Designing a nanobody against a Pseudomonas fimbrial-type adhesion domain

The target is a fimbrial-type adhesion domain-containing protein from Pseudomonas.

Target sequence: MIRKLMASAAVVALSTASLTAFAANAGPDTGEIRFNGKIVEKTCTVAVNGVVSPAIANVTLPEANASLLQLPGNTTGDTPFTISVKDCLTNSGQAQVVFYSSNSDGNYLRNIAATDPADNALLELTDNNGNPLDLIGGTSTGLTLTAGQGSAVYKVRYYAKAAVTPGAVESTATYVISYP

Starting nanobody, numbered sequentially along the chain: EVQLVESGGGVVQPGGSLRLSCAASGFTFSYYAMSWVRQAPGKGPEWVSSIDGFDDMTLYADSVKGRFTISRDNSKNTLYLQMNSLRPEDTALYYCARDNGNFGPEYTLDHIDHSSQGTLVTVSS

Predicted starting complex, target first:
Amino acid sequence: MIRKLMASAAVVALSTASLTAFAANAGPDTGEIRFNGKIVEKTCTVAVNGVVSPAIANVTLPEANASLLQLPGNTTGDTPFTISVKDCLTNSGQAQVVFYSSNSDGNYLRNIAATDPADNALLELTDNNGNPLDLIGGTSTGLTLTAGQGSAVYKVRYYAKAAVTPGAVESTATYVISYP
Amino acid sequence: EVQLVESGGGVVQPGGSLRLSCAASGFTFSYYAMSWVRQAPGKGPEWVSSIDGFDDMTLYADSVKGRFTISRDNSKNTLYLQMNSLRPEDTALYYCARDNGNFGPEYTLDHIDHSSQGTLVTVSS
């Protein structure tokens, strides 16, 4: 008898509280629930050509003759660089590497050389097989982890937007690595 | 500020050995690749050897391979070059350099952003 009355009173009280909670943006019987948390990325030791993040790595392309870059779409100076990871918490699996740049021109890297810049010269990022990377869509490439470590080879090359003039070429890209 | 201070140069007979040291300060040594470069009298700079910051991977110029050994001690912020079986053509000013780019003679001096003053190595009878 007492247990049934208490359950009935509790159900009625919860029913009215539920109705007021449903109308939380409309009436005085509203309440706020705060959810606090933090998502963090557990990362490895990461390097580009043996230069450990957050130190900035430089990749230097060979000098190129402008005569090879006189038509739109001409490329030269394919230069490999390696992204390496070790001491990863994840022992095996596929990490994903995405490149982006604040200095992009479509899928190309804009020449931001401050002094005597080459006109019409861009840089192009590719995978190890020379397939262009998508800087706009952020297409990821795989980096296989084995025993908490792995590496992937990429390339950078000169790309002609139009007939390239002699001058300096410089640009920047940022990479992001997502671990499984 | 980045500082690189080398030591260990001197005069040695052909076939002798020297060990160069390079003390680094003003940066996180373990993040960077390090290189040795030499300049013989009347010649341009020549890349000698590099060691990376990731897993101590090493690379050597063909002219020194098998005779020279690059190493580093990250706990002491010190780079070393052990030079064995020295020859008169090894006579040069040797300097260490902080390297933040690709290794090898193809890219040699373009990615060095700081270097030491140099220590003279003279190989003569």

All structures and binding effects here are computed predictions, not laboratory measurements.

1. Carrying Y31F, G53S and F54W, the binder is predicted to interact far more weakly than its parent, the starting nanobody. In the parent, Tyr31 makes a backbone hydrogen bond with target Val52, while Gly53 and Phe54 do the same with target Gly50. The binder's Phe54 also lies against target Thr45, Ala47 and Ser84 through Lys86. The mutant cannot be placed reliably, so the damage cannot be traced to one mutation. The parent stays.

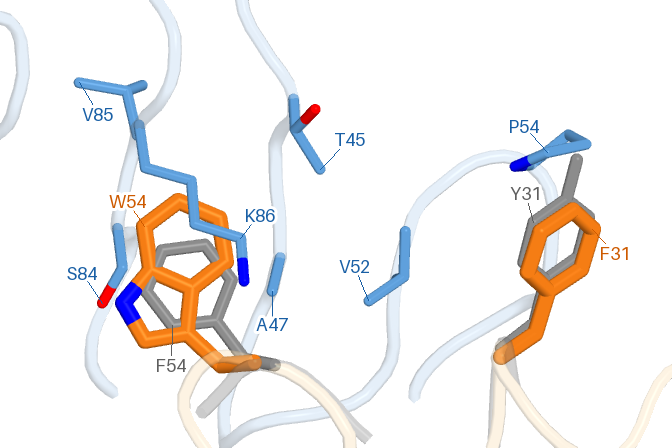
F54W and Y31F near target Thr45, Val52, Pro54 and Lys86, with old side chains gray, new ones orange and target residues blue. The close-ups each come from a single predicted structure, whose polar contacts are dashed; only those that persist from model to model count as bonds in the text.

2. Predicted binding with Y31L, N100T and F103T improves. Leu31 keeps tyrosine's backbone bond and its packing against target Val52, Pro54 and Ala55. Thr100 retains both hydrogen bonds to target Asn58 and adds packing there, plausibly through its branched side chain. Thr103 grazes target Asn49, where phenylalanine had no steady contact. Elsewhere, binder His111 gains contact with target Asn58, and binder Asn102 loses its bond to target Thr60. No mutation can take sole credit, and all three carry forward into the new parent.

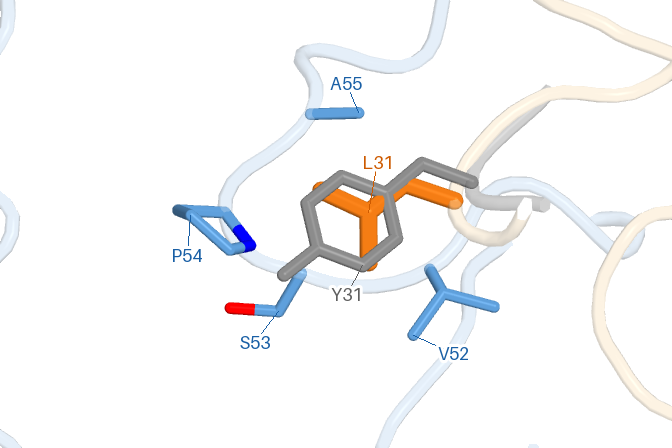
Y31L beside target Val52, Ser53, Pro54 and Ala55.

3. When A33Y, F54Y and T103F are introduced, the modelled complex is far weaker. The parent's Ala33 only brushes target Gly50 and Val51, so a tyrosine may crowd that loop. F54Y adds a hydroxyl to the binder's most widely packed ring, and T103F restores bulk near target Asn49. No dependable pose emerges to test the crowding explanation, and the mutations are dropped.

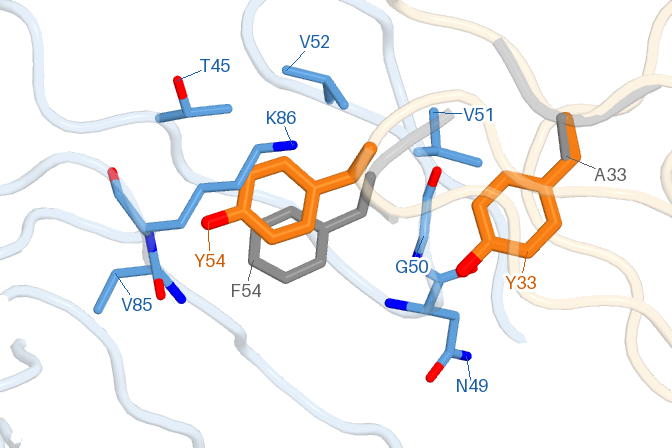
F54Y and A33Y laid onto the parent's pose, near target Thr45, Gly50, Val51 and Lys86.

4. The interface for L31Q, T100E and Y107R is expected to be far worse than the parent's. Binder Leu31 rests on nonpolar target Val52, Pro54 and Ala55, Thr100 bonds to target Asn58, and Tyr107 covers target Thr60 and Pro62. All three replacements are long, flexible and polar or charged, which may make them costly to bury. Their own contacts are unresolved, and design 2 remains the parent.

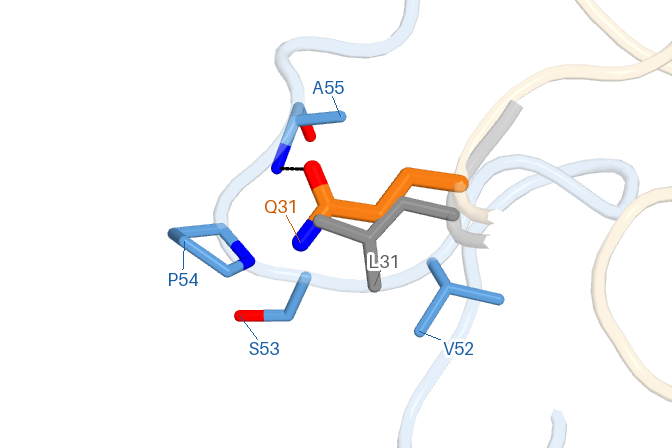
L31Q with target residues Val52 through Ala55.

5. With G53D, F54N and H111L, the binder's predicted hold on the target is much weaker, with no well-defined binding mode. Asp53 puts a charge where glycine bonded to target Gly50, and Asn54 removes the ring that spanned the neighboring target strands. Leu111 has no side-chain group to replace histidine's hydrogen bond to target Thr60. Any of these could contribute, and none is kept.

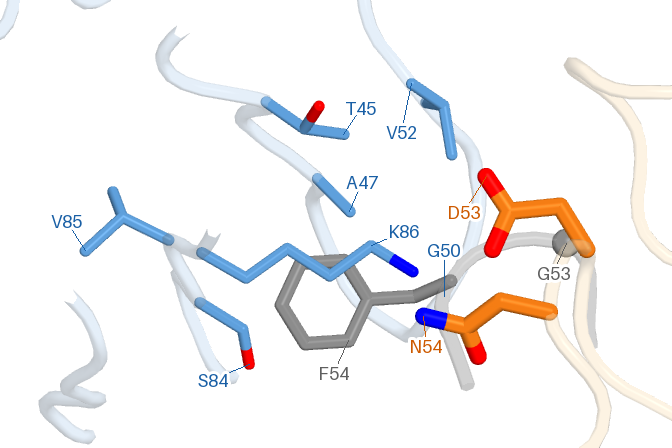
F54N and G53D overlaid on the parent's pose, near target Ala47, Gly50 and Val85.

6. Computed binding with L31Y, E106Y and Y107V improves greatly. The restored Tyr31 keeps the backbone bond to target Val52 and packs against Val52 and Pro54, though not Ala55. Glu106 had no steady partner, whereas Tyr106 takes over target Thr60 and Pro62 from position 107, where valine now makes no lasting contact. Nearby, binder Thr103 gains a hydrogen bond to the backbone of target Asn49, Pro105 meets target Pro80, and Thr108 meets target Thr60. Shifting the aromatic ring by one position may seat the whole binder loop better, although the three effects are not separated. This design becomes the parent.

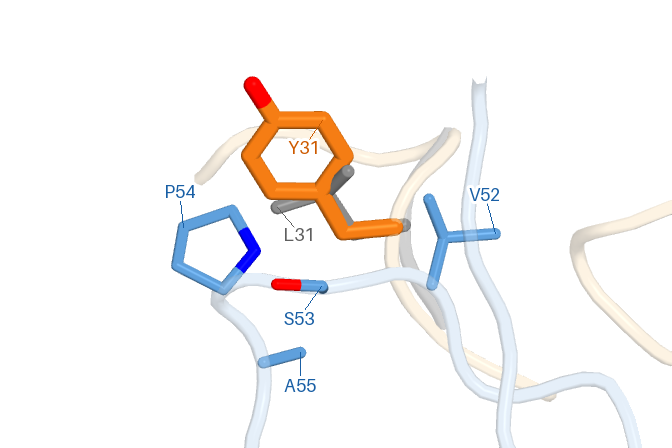
L31Y next to target Val52, Ser53, Pro54 and Ala55.

7. Once T100Q, P105E and Y106E are introduced, the predicted complex is far weaker. Gln100 preserves the bonds and packing with target Asn58, and Glu105 still reaches target Pro80. Glu106, however, only skims target Thr60 and Thr79, giving up tyrosine's packing on Thr60 and Pro62, and binder Thr108 loses its contact too. The missing ring is the natural suspect, though two adjacent negative charges may also hurt. The parent is retained.

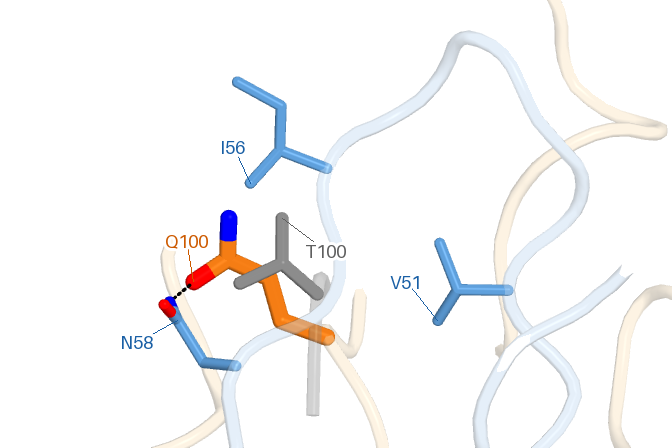
T100Q beside target Val51, Ile56 and Asn58.

8. For Y32V, D52S and G53H, the computed interface is much poorer than the parent's. Two side chains shrink: Tyr32, which leaned on target Ala55, and Asp52, which lay against target Gly50. Histidine meanwhile adds a ring where the binder's Gly53 meets the target backbone. Lost packing and crowding are both plausible, but there is no trustworthy pose to distinguish them. Nothing carries forward.

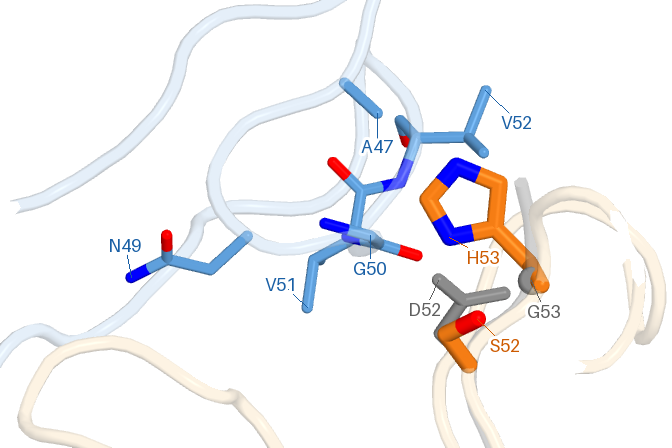
G53H and D52S placed on the parent's pose, near target Asn49, Gly50 and Val51.

9. Carrying Y32W, D55Y and T100E, the binder forms a far weaker modelled interaction and finds no convincing position on the target. Trp32 enlarges the ring that touched target Ala55, and Tyr55 replaces an aspartate in marginal contact with target Lys86. Glu100 brings length and charge to the site facing target Asn58. It also appeared in design 4, but has two companions each time, so its role is uncertain. Design 6 is still the parent.

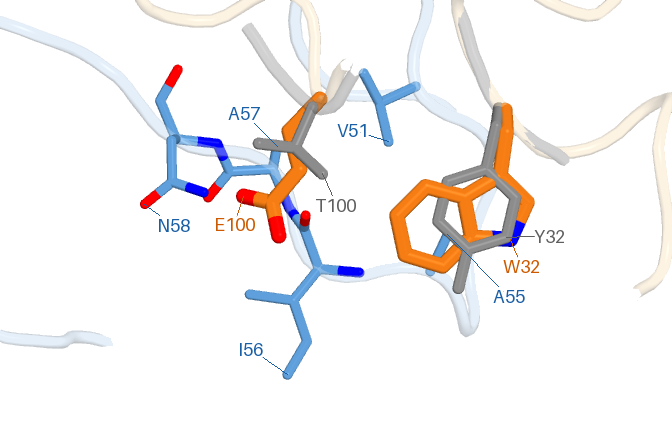
T100E and Y32W superimposed on the parent's pose, near target Ala55, Ile56 and Asn58.

10. Predicted binding with G53S, T100S and T108A worsens sharply. Ser100 lacks the methyl group of the threonine that packed against target Asn58, and Ala108 trims a side chain that touched target Thr60. Ser53 is a small addition, but glycine may permit a backbone shape or a close approach to target Gly50 that other residues cannot. With no reliable pose this remains an inference, and the design is set aside.

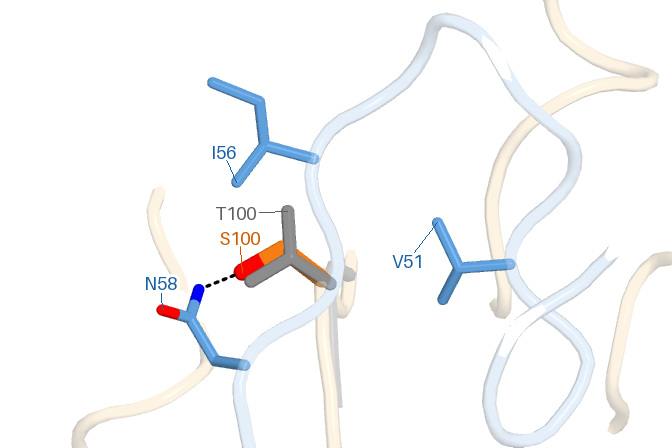
T100S with target Val51, Ile56 and Asn58.

11. When S30W, Y31N and T100G go in, the computed complex is much weaker and its geometry uncertain. Trp30 adds bulk where serine hardly reached target Val52. Asn31 and Gly100 could in principle keep their backbone bonds, but they remove the side chains that packed against target Val52, Pro54 and Asn58. Those bonds may need the support of the surrounding packing. The parent stands.

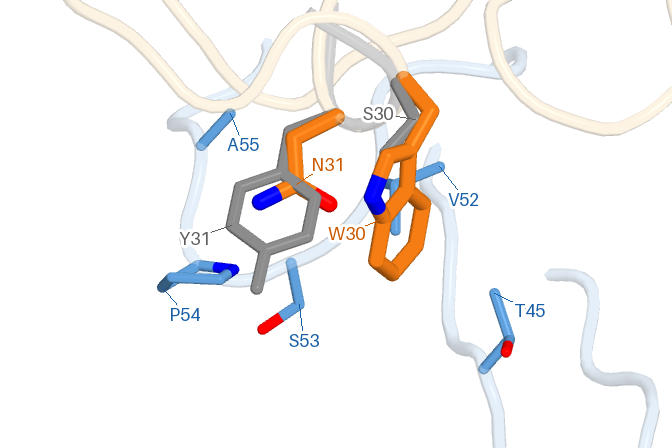
Y31N and S30W laid onto the parent's pose, near target Val52, Ser53 and Pro54.

12. The interface for Y31A, A33F and G53I is predicted to fall far below the parent's. Ala31 gives up the ring that covered target Val52 and Pro54. Phe33 and Ile53 put large side chains where small residues sat beside target Val51 and Gly50. Extra hydrophobic surface probably cannot help where there is no room for it, although the mutant's contacts are unknown. All three mutations are discarded.

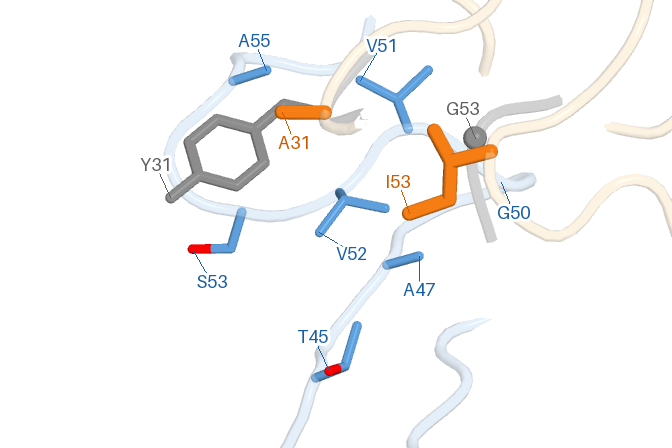
Y31A and G53I on the parent's pose, near target Gly50, Val51 and Val52.

13. With Y32F, D55E and T103V, the binder is expected to interact far more weakly. Phe32 still rests on target Ala55, while Glu55 loses aspartate's faint contact with target Lys86. Val103 resembles threonine in shape but lacks its hydroxyl, and it bonds backbone to backbone with target Asn49 while packing against Gly50. Binder Phe54 gains target Val46 but loses both its bond and its packing with target Gly50, which binder Ala33 picks up. This rearrangement may explain why three conservative mutations cost so much. The parent is unchanged.

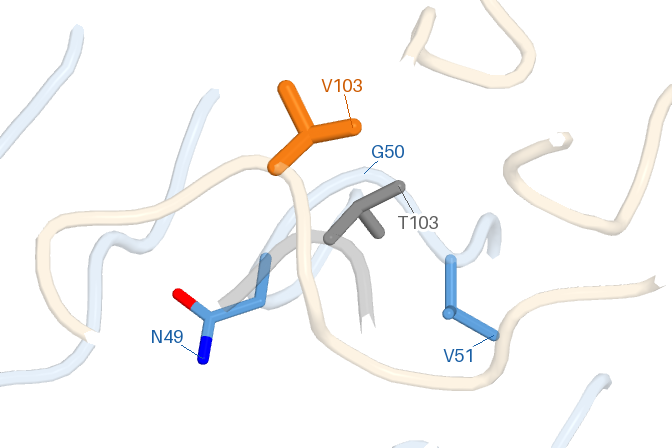
T103V beside target Asn49, Gly50 and Val51.

14. Modelled binding with G53T, G101S and H111N worsens greatly, and no clear pose results. Thr53 adds a branched side chain at the backbone contact with target Gly50, and Ser101 replaces a glycine that brushed target Val51 and Asn58. Asn111 can form hydrogen bonds, but may be too short to reach target Thr60 as histidine did. None of the three is adopted.

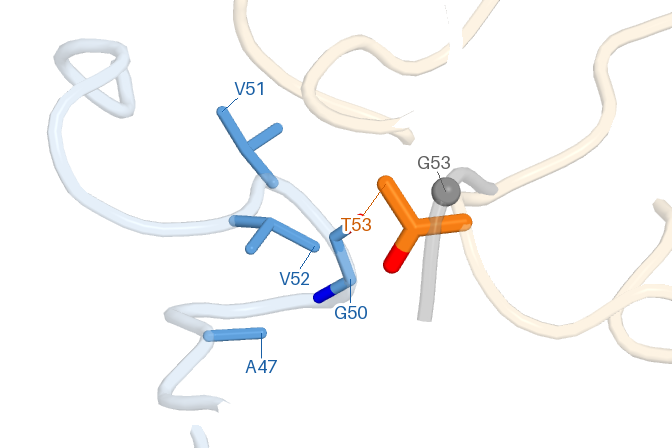
G53T overlaid on the parent's pose, near target Ala47, Gly50, Val51 and Val52.

15. When D52L, G53K and G104E are introduced, the predicted complex is far weaker. In the parent, Asp52 and Gly53 both meet target Gly50, and Gly104 lightly touches target Asn49. The mutant has no credible placement, but long, charged replacements for two glycines could well obstruct the approach to this target loop. Design 6 continues as the parent.

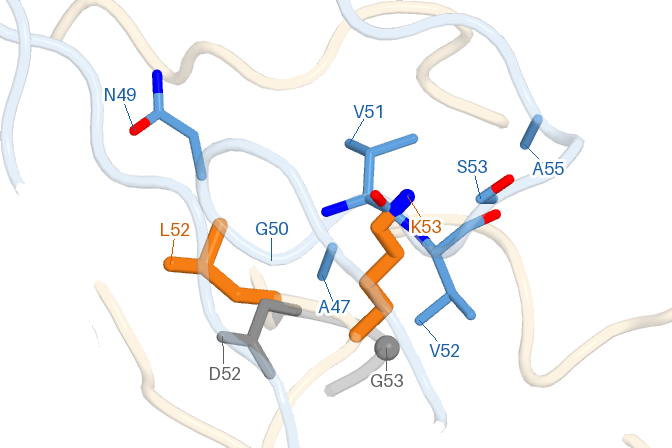
G53K and D52L placed on the parent's pose, near target Asn49, Gly50 and Val52.

16. For F54W, T100S and P105W, the computed interface is worse than the parent's. Trp54 keeps all of phenylalanine's contacts and adds target Val46, and Trp105 sits against target Pro80 as proline did. Ser100 retains both hydrogen bonds to target Asn58 but loses the packing, which may contribute, as may the loss of proline's rigidity. The mutations are not kept, but they show that Trp54 and Ser100 can fit this pose. That casts suspicion on G53S in designs 1 and 10.

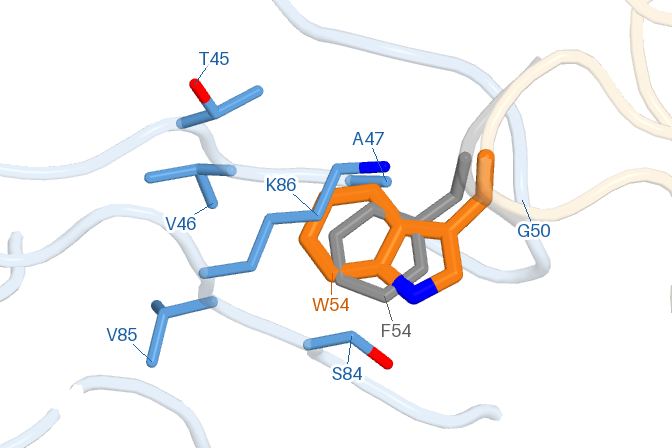
F54W with target Thr45 through Ala47 and Ser84 through Lys86.

The best overall is design 6, which has a confidently modelled interface and is predicted to bind far better than the starting nanobody. It differs from the start by N100T, F103T, E106Y and Y107V, with position 31 back at tyrosine.

Final sequence: EVQLVESGGGVVQPGGSLRLSCAASGFTFSYYAMSWVRQAPGKGPEWVSSIDGFDDMTLYADSVKGRFTISRDNSKNTLYLQMNSLRPEDTALYYCARDTGNTGPYVTLDHIDHSSQGTLVTVSS

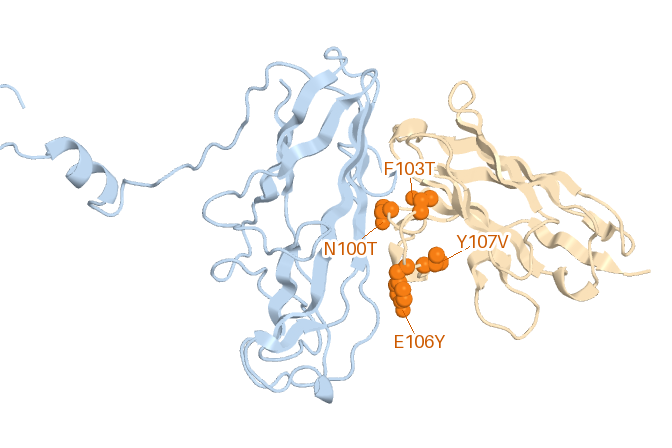
The whole final complex, with the target pale blue, the binder pale orange and side chains that differ from the start as orange spheres.

The predictions favor a binder that pairs its backbone with the target's loop and packs side chains around those bonds. Binder position 31 pairs with target Val52 and suits a sizeable residue with nonpolar surface, such as tyrosine or leucine. Gly53 and Phe54 pair with target Gly50, with the ring lying across the adjacent strands. At position 100, compact threonine supplies both hydrogen bonding and packing against target Asn58.

Beyond that core, the predictions favor an aromatic residue over target Thr60 and Pro62, best represented by binder Tyr106. The binder's Pro105 and Thr108 add packing, while its polar Thr103 and His111 bond to target Asn49 and Thr60, respectively.

They argue most consistently against replacing binder Gly53, since every design that does so loses its defined pose. They also disfavor bulk at binder position 33, small or amide side chains at 31, and glutamate at 100 or 106. Because the mutations always come in threes, each of these preferences is inferred from combined effects.